Scientist: A lone tyrosine stands among the methionines and leucines of this site on polyhydroxyalkanoic acid system protein. The binder is an antibody Fv, numbered sequentially along each chain.

The target is: MAKISVERTHDLGKEAARAKADQLAQKLSDSYGLKPQWVGDTLEFKGSGVEGAVEVGEDLIRVDVKLGLLMSAMSGMIKTEIEKALDKALA

The starting design is: VH: EVKLVESGGGLVQPGGSLRLACATSGFTESSYIDSWVRQPPGKALEWLGFIGSEAYGYTTEYSASVKGRFTISRDNSQSSLYLQMNTLRAEDSATYYCARDVYDEYQLLDYWGQGTLVTVSA VL: DIVMTQSPSSLAVSAGEKVTMNCKSSQSLLFFPLGKNLLAWYQQKPGQSPKLLIYWASTRASGVPDRFTGSGSGTDFALTISSVQAEDLAVYYCKQSLETITFGGGTKLEIK

In silico complex, binder last:
């Protein structure tokens, strides 16, 4: 099964970065039907052939995603979309 | 030119076993997922399970309807995919297809064999 | 399990007419983070293997005539044939691949 890990540094601070992750959590629930959940500073989500975590730090955000077999064939596209989303959120 | 060819279908009694084969040729990709799909005469397509290539660790998944009775395997030295069917029932009578997804970014069953007929009858 | 429901089960039209057939899933097929609906349409002509027509709900596979159009999002999808040809006689299946693979029950298209 494919695993994806993407990191980005940022200068937002933890409070602002967590607010960005909350926007993602809302979208995951509203648009994709996933069940996001905060565990400390990590936003976890599971469903639809994907498991993931967004770890929010003071100057770093880390996204880890584990894919089921069907989704593993699209891992390159999925990583690219995660990178684009992080870059946009942290701009 | 890519090709999948099913074989091994035939007449079998209830409770019996049958092994289907799917010979693959002409493919160059190392990352792919193979499925077995069946279709009873005059009825809808039913996916049975899939197996990933070596790149995916040969991982399998099965539909609930056949889990525990059917096993998918492959033999790369023979370029072949297999479906072992045990404890066959009348409702397993169908044309059985193999299909391959050869892609790096899309989930498609692009290539299908022509099918092999299995009839389970007393 | 995702249930795929197709309607109608069959229909008959004259050549040149427009047809629309529907596919409904029991849950959204929109896949994060791609933002694509993992819904495909297959055509199966009498005596033949299925052939892929549409993937990602609306993208035509290579070689598929542009009279075939896929539409919809989330749980509600449609396949439209803008001007039916005699060779379009087939059963049409939708398929989800978000969680395993499930085909719909099919829509049989007959040409009057």
């Amino acid at each position: 099964m494919a695993k994806i890990s993407v990191e980005r540094t940022h200068d937002l601070g933890k409070e602002a970065a967590r607010a960005k992750a909350d926007q993602l959590a809302q979208k995951l629930s509203d648009s994709y039907g996933l069940k996001p959940q905060w565990v400390g500073d990590t936003l976890e989500f599971k469903g639809s052939g994907v498991e993931g975590a967004v770890e929010v730090g003071e100057d770093l955000i880390r996204v880890d995603v584990k894919l089921g077999l069907l989704m593993s064939a699209m891992s390159g596209m999925i990583k690219t979309e995660i990178e684009k989303a992080l870059d946009k959120a942290l701009a | 030119e890519v090709k999948l060819v099913e074989s091994g279908g035939g007449l079998v009694q209830p409770g019996g076993s049958l092994r289907l084969a799917c010979a693959t040729s002409g493919f160059t990709e190392s990352s792919y997922i193979d499925s077995w799909v069946r279709q009873p005469p005059g009825k809808a397509l039913e996916w049975l399970g899939f197996i990933g290539s070596e790149a995916y660790g040969y991982t399998t998944e099965y539909s609930a309807s056949v889990k525990g009775r059917f096993t998918i395997s492959r033999d790369n030295s023979q370029s072949s995919l297999y479906l072992q069917m045990n404890t066959l029932r009348a409702e397993d009578s169908a044309t059985y297809y193999c299909a391959r997804d050869v892609y790096d970014e899309y989930q498609l069953l692009d290539y299908w064999g022509q099918g092999t007929l299995v009839t389970v009858s007393a | 399990d995702i249930v795929m429901t197709q309607s109608p089960s069959s229909l008959a039209v004259s050549a040149g007419e427009k047809v629309t057939m529907n596919c409904k899933s029991s849950q959204s097929l929109l896949f994060f983070p791609l933002g694509k609906n993992l819904l495909a349409w297959y055509q199966q002509k009498p005596g033949q293997s299925p052939k892929l027509l549409i993937y990602w709900a609306s993208t035509r596979a290579s070689g598929v005539p542009d009279r075939f159009t896929g539409s919809g999002s989330g749980t509600d999808f449609a396949l439209t044939i803008s001007s039916v040809q005699a060779e379009d006689l087939a059963v049409y299946y939708c398929k989800q691949s978000l969680e395993t693979i499930t085909f719909g029950g099919g829509t049989k298209l007959e040409i009057k």

How do they meet?

Colleague: All structures and outcomes here are computed predictions, plausible but unmeasured. CDR-L1 lies against a largely hydrophobic patch that includes that tyrosine, target Tyr32, while the heavy-chain loops cover the helical stretch from target Leu69 to Met77.

Scientist: Does heavy-chain E105D+Q107R make a better or worse binder?

Colleague: A worse one, as predicted. In CDR-H3, Glu105 and Gln107 hydrogen-bond to the backbone of target Ala73 and Leu70, respectively, and rest against nearby methionines. Neither replacement holds a steady contact, and new packing by heavy-chain Tyr106 apparently cannot compensate.

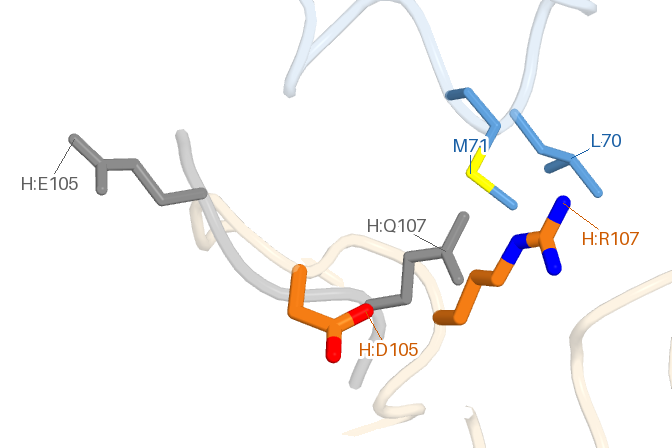
Heavy-chain E105D+Q107R near target Leu70 and Met71, the old binder overlaid on the new pose, with old side chains gray, new ones orange and target residues blue. In every panel, a dashed line is a polar contact in that particular model; the text follows the consensus of the predictions, so the two can differ.

Scientist: Say whether heavy-chain Y106W + light-chain G35Q raises binding.

Colleague: No, it lowers predicted binding. The tryptophan settles against target Met77, which the tyrosine only brushes, while the glutamine merely grazes target Lys27 and Tyr32. Losses elsewhere, including light-chain Phe31 against target Val50, may outweigh that gain.

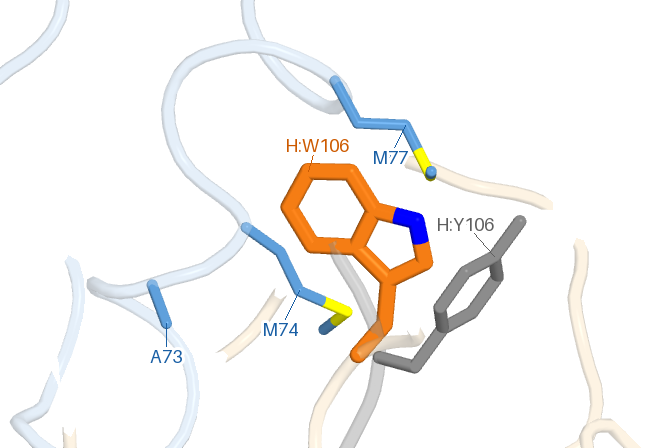
Heavy-chain Y106W beside target Ala73, Met74 and Met77.

Scientist: Is heavy-chain E105S+Y106W + light-chain S28A a weaker or stronger partner?

Colleague: Much weaker, in the model. The tryptophan meets target Met74 and Met77, but heavy-chain Ser105 lacks the backbone hydrogen bond to target Ala73, suggesting that the loop sits differently. Light-chain position 28 has no lasting contact either way.

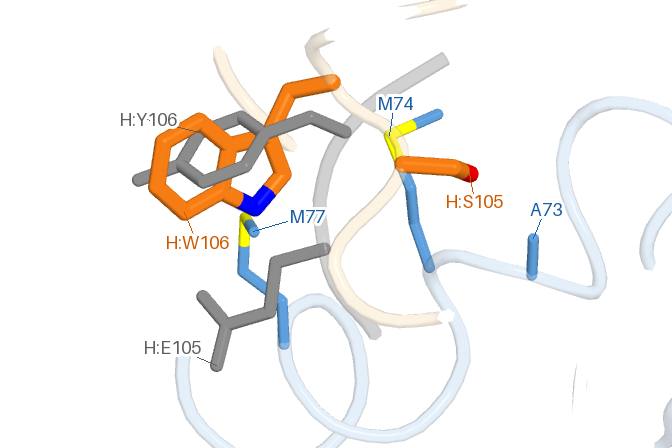
Heavy-chain E105S+Y106W near target Ala73, Met74 and Met77, the old binder overlaid on the new pose.

Scientist: Would ordering heavy-chain I33V+Y56W + light-chain L34R give me a better binder?

Colleague: No, a far worse one is expected, with no reliable placement. The original heavy-chain residues both touch target Leu69, and light-chain Leu34 nestles against target Met74, Met77 and Ile78. A charge there is plausibly costly, though this trial does not isolate it.

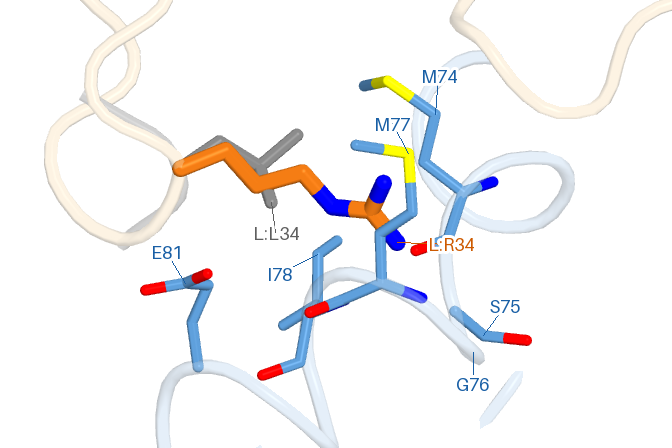
Light-chain L34R laid onto the earlier design's pose, near target Met74, Met77 and Ile78.

Scientist: What does heavy-chain Q107Y + light-chain L30M do to affinity?

Colleague: It sharply reduces predicted affinity. Tyrosine replaces the glutamine that bonds to the backbone of target Leu70, and methionine replaces a leucine against target Tyr32. The resulting pose is too uncertain to explain the loss.

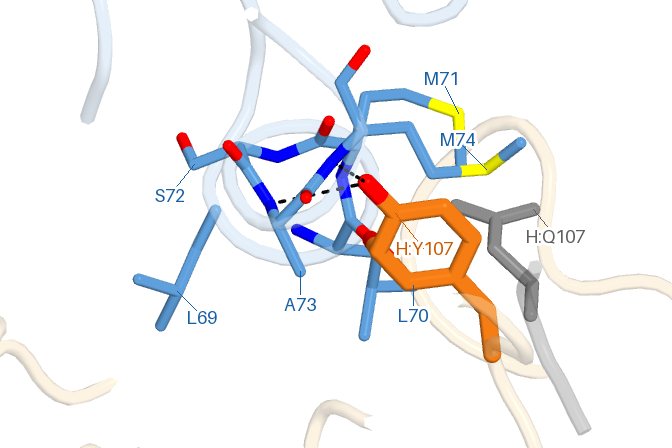
Heavy-chain Q107Y with target Leu70, Met71 and Met74.

Scientist: Is the binder better or worse with heavy-chain F50R + light-chain F31W?

Colleague: Far worse, the model suggests, and it finds no dependable pose. Heavy-chain Phe50 covers target Leu69 and Leu70, while light-chain Phe31 fits among target Val50, Met71, Met74 and Ile78. Charge at the first position or bulk at the second could disrupt that nonpolar packing.

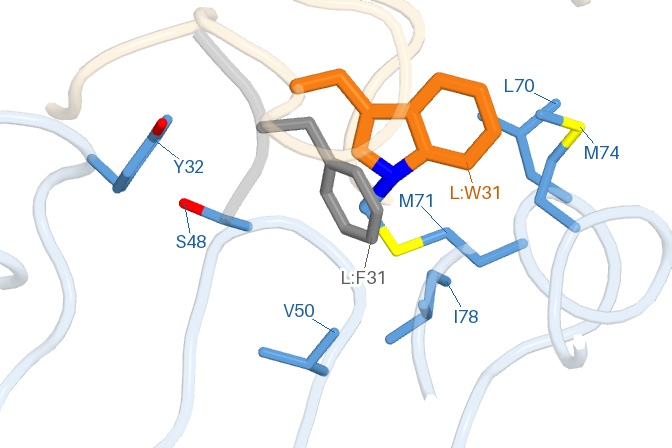
Light-chain F31W with target Val50, Met71, Met74 and Ile78.

Scientist: Does heavy-chain I33L + light-chain L38M+T59N raise binding?

Colleague: It does in the prediction, and this becomes the running best. Heavy-chain Leu33 only skims target Leu70, where isoleucine presses on both Leu69 and Leu70. Light-chain Met38 keeps the leucine's contacts with target Met71 and Met74, and light-chain position 59 stays off the interface. These contacts do not explain the gain.

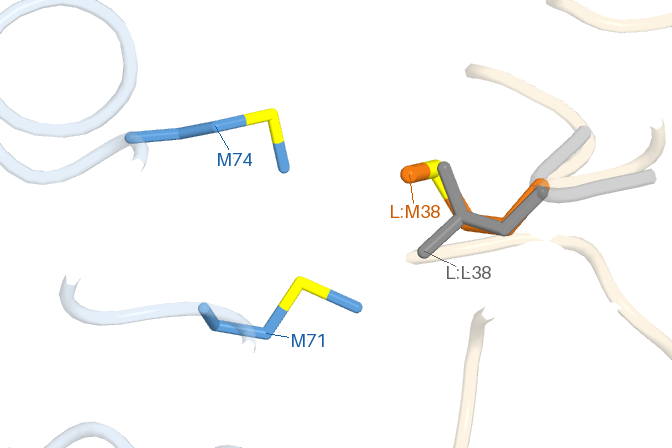
Light-chain L38M beside target Met71 and Met74.

Scientist: Is the heavy-chain D104E+E105D+Y106H variant weaker or stronger?

Colleague: Apparently neither, as modelled, so the running best stands. Heavy-chain Asp104 and Tyr106 only brush the target around Met77, and Glu105 already lacks a steady contact. None of the replacements engages, so there may be little to lose in this pose.

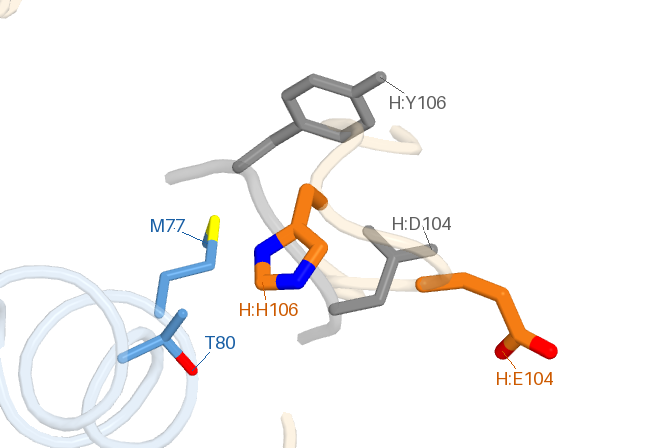
Heavy-chain D104E+Y106H near target Met77 and Thr80, the old binder overlaid on the new pose.

Scientist: Would heavy-chain Y56L + light-chain P33L give me a better binder than I have now?

Colleague: Yes, a better one is predicted, and both mutations carry forward. In CDR-H2, Leu56 keeps target Ser72 and Ala73 and adds Leu69. In CDR-L1, Leu33 keeps target Ile78 and trades Ile82 for Val50, which light-chain Phe32 now also reaches. Branched nonpolar side chains plausibly suit these patches, though either mutation could be responsible.

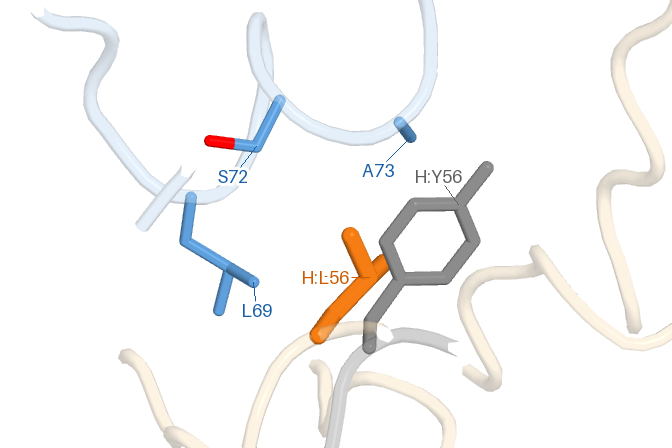
Heavy-chain Y56L beside target Leu69, Ser72 and Ala73.

Scientist: How does light-chain F31K+E99N affect affinity?

Colleague: Computed affinity falls steeply, and no trustworthy pose emerges. Light-chain Glu99 hardly touches target Ser48, but Phe31 sits against target Ser48, Val50, Met71 and Ile78. Exchanging that ring for a charge seems the likelier cause.

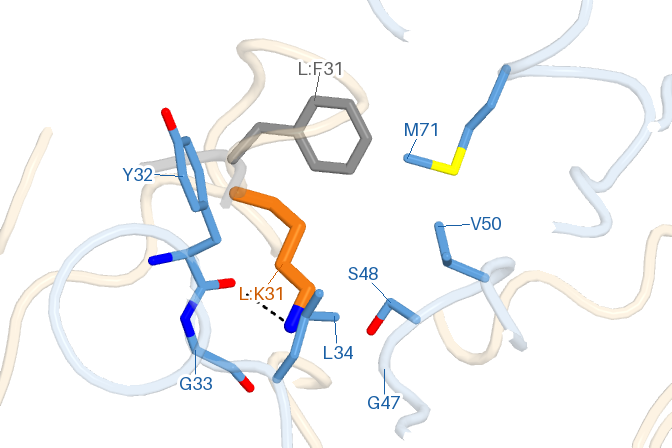
Light-chain F31K with target Ser48, Val50 and Met71.

Scientist: Assess heavy-chain Q107K + light-chain L34R: better or worse?

Colleague: Far worse, by prediction, with the placement unresolved. Heavy-chain Gln107 now only grazes target Met77, whereas light-chain Leu34 lies on target Met77, Ile78 and Glu81. Both trials containing L34R fare badly, suggesting a need for nonpolar packing there, though neither tests it alone.

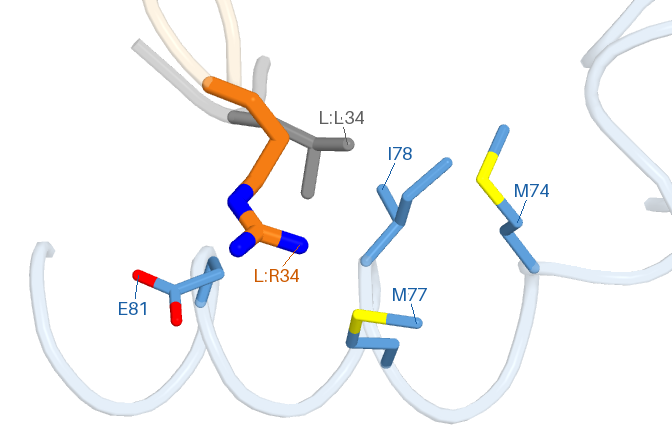
Light-chain L34R with target Met74, Met77, Ile78 and Glu81.

Scientist: Say whether heavy-chain L56R + light-chain L98F+E99D raises binding.

Colleague: It doesn't; modelled binding drops greatly. The arginine hydrogen-bonds to target Ser72 but gives up Leu69 and Ala73. In CDR-L3, Phe98 adds target Met71, and Asp99 skims target Leu70 instead of Ser48. Heavy-chain Leu33 also loses target Leu70, so the new bonds may not repay the lost packing.

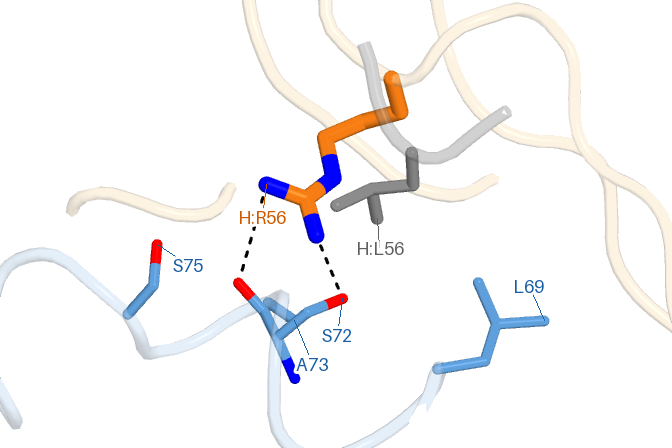
Heavy-chain L56R beside target Leu69, Ser72 and Ala73.

Scientist: Does heavy-chain F50R+T59D + light-chain E99G make a weaker or stronger partner?

Colleague: A much weaker one is expected. Heavy-chain Arg50 keeps target Leu69 but loses Leu70, heavy-chain Asp59 gains a hydrogen bond to the backbone of target Met1, and light-chain position 99 stays marginal. As in the earlier F50R trial, arginine may be a poor cover for two leucines.

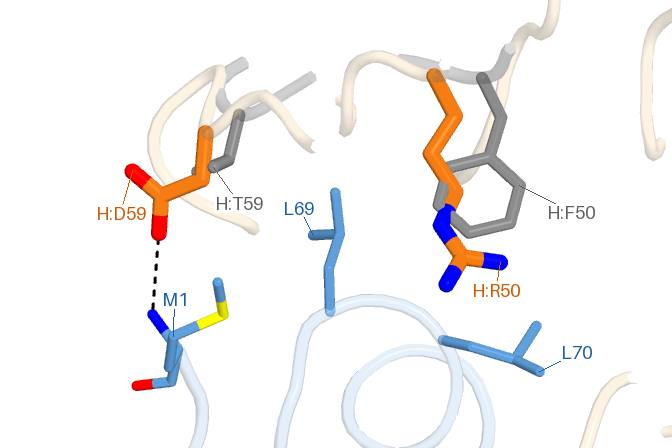
Heavy-chain F50R+T59D near target Met1, Leu69 and Leu70.

Scientist: Would ordering heavy-chain D104G + light-chain L30N+L98A get me a better binder?

Colleague: No, a worse one, according to the model. Light-chain Leu30 rests on target Tyr32 and light-chain Leu98 on target Ser48, and their replacements make only glancing contact. Heavy-chain position 104 brushes target Met77 either way, so thinner light-chain packing is a reasonable explanation.

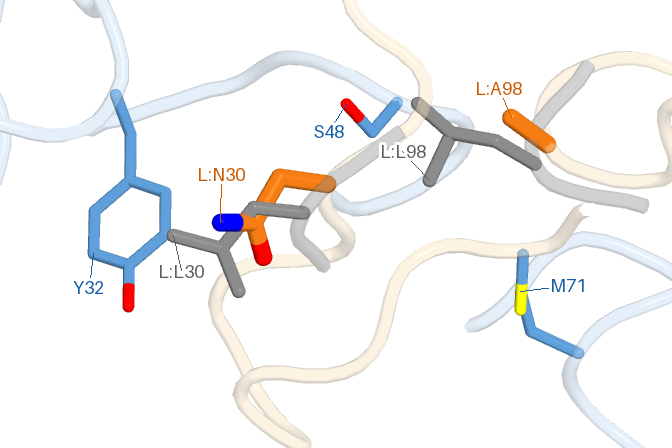
Light-chain L30N+L98A near target Tyr32, Ser48 and Met71.

Scientist: What does heavy-chain D101T + light-chain G35D do to affinity?

Colleague: It raises predicted affinity, giving a new running best. Light-chain Asp35 hydrogen-bonds to target Tyr32, which glycine scarcely reaches, and a carboxylate suits that hydroxyl. Heavy-chain position 101 goes from no steady contact to grazing target Ala73, while nearby heavy-chain Asp104 gains a bond to the backbone of target Ser75. Either bond might offset the reduced CDR-H2 packing on target Leu69.

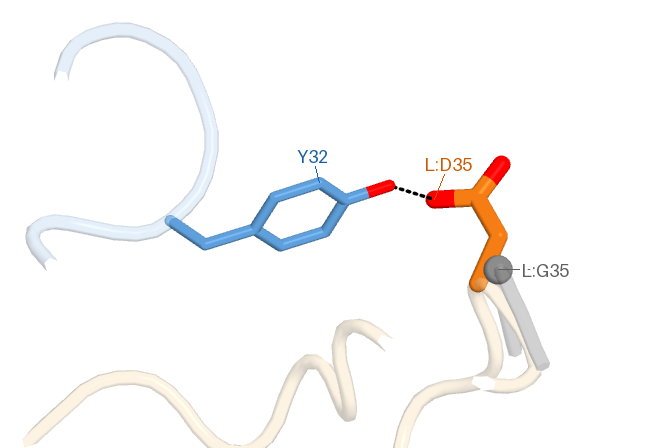
Light-chain G35D beside target Tyr32.

Scientist: Does heavy-chain T59K + light-chain F31I leave the binder better or worse?

Colleague: Far worse, as computed, and the pose shifts. Light-chain Ile31 retains target Met71 but loses Ser48, Val50 and Ile78. The lysine, like the threonine, only skims target Leu69. Being hydrophobic may not be enough at light-chain position 31 without the ring's shape and reach.

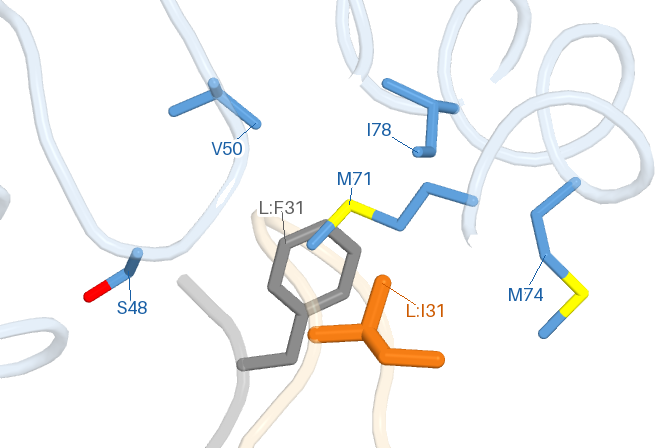
Light-chain F31I with target Ser48, Val50, Met71 and Ile78.

Scientist: Which design is best overall?

Colleague: The one carrying heavy-chain I33L+Y56L+D101T and light-chain P33L+G35D+L38M+T59N. It is predicted to bind far better than the start, with a confidently modelled interface.

Its sequence is: VH: EVKLVESGGGLVQPGGSLRLACATSGFTESSYLDSWVRQPPGKALEWLGFIGSEALGYTTEYSASVKGRFTISRDNSQSSLYLQMNTLRAEDSATYYCARTVYDEYQLLDYWGQGTLVTVSA VL: DIVMTQSPSSLAVSAGEKVTMNCKSSQSLLFFLLDKNMLAWYQQKPGQSPKLLIYWASNRASGVPDRFTGSGSGTDFALTISSVQAEDLAVYYCKQSLETITFGGGTKLEIK

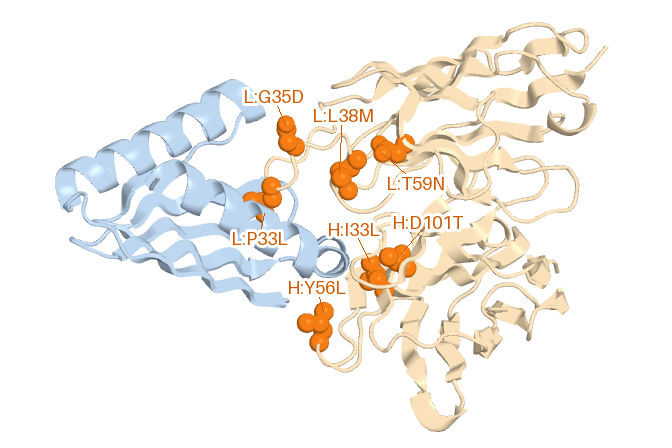
The whole final complex, with the target pale blue, the binder pale orange and side chains that differ from the start as orange spheres.

Scientist: What does this target want from a binder?

Colleague: The predictions favor a hydrophobic CDR-L1. Light-chain Phe31, Phe32, Leu33 and Leu34 together cover target Leu28, Phe45, Val50, Met71, Met74, Met77 and Ile78. At target Tyr32, light-chain Leu30 supplies packing and Asp35 a hydrogen-bond acceptor. Light-chain Met38 and Leu98 extend the packing at target Met74 and Ser48.

They also favor nonpolar heavy-chain Leu33 and Phe50 over target Leu69 and Leu70, leucine at heavy-chain position 56, and a CDR-H3 that lets Asp104 hydrogen-bond to the target backbone at Ala73 and from Ser75 to Met77.

They disfavor positive charge at light-chain positions 31 and 34 or heavy-chain positions 50 and 56, and every tested replacement of light-chain Phe31 or heavy-chain Gln107. Because the mutations come in groups, these preferences are inferences. Overall, the predictions favor adding hydrogen bonds while keeping the central hydrophobic packing intact.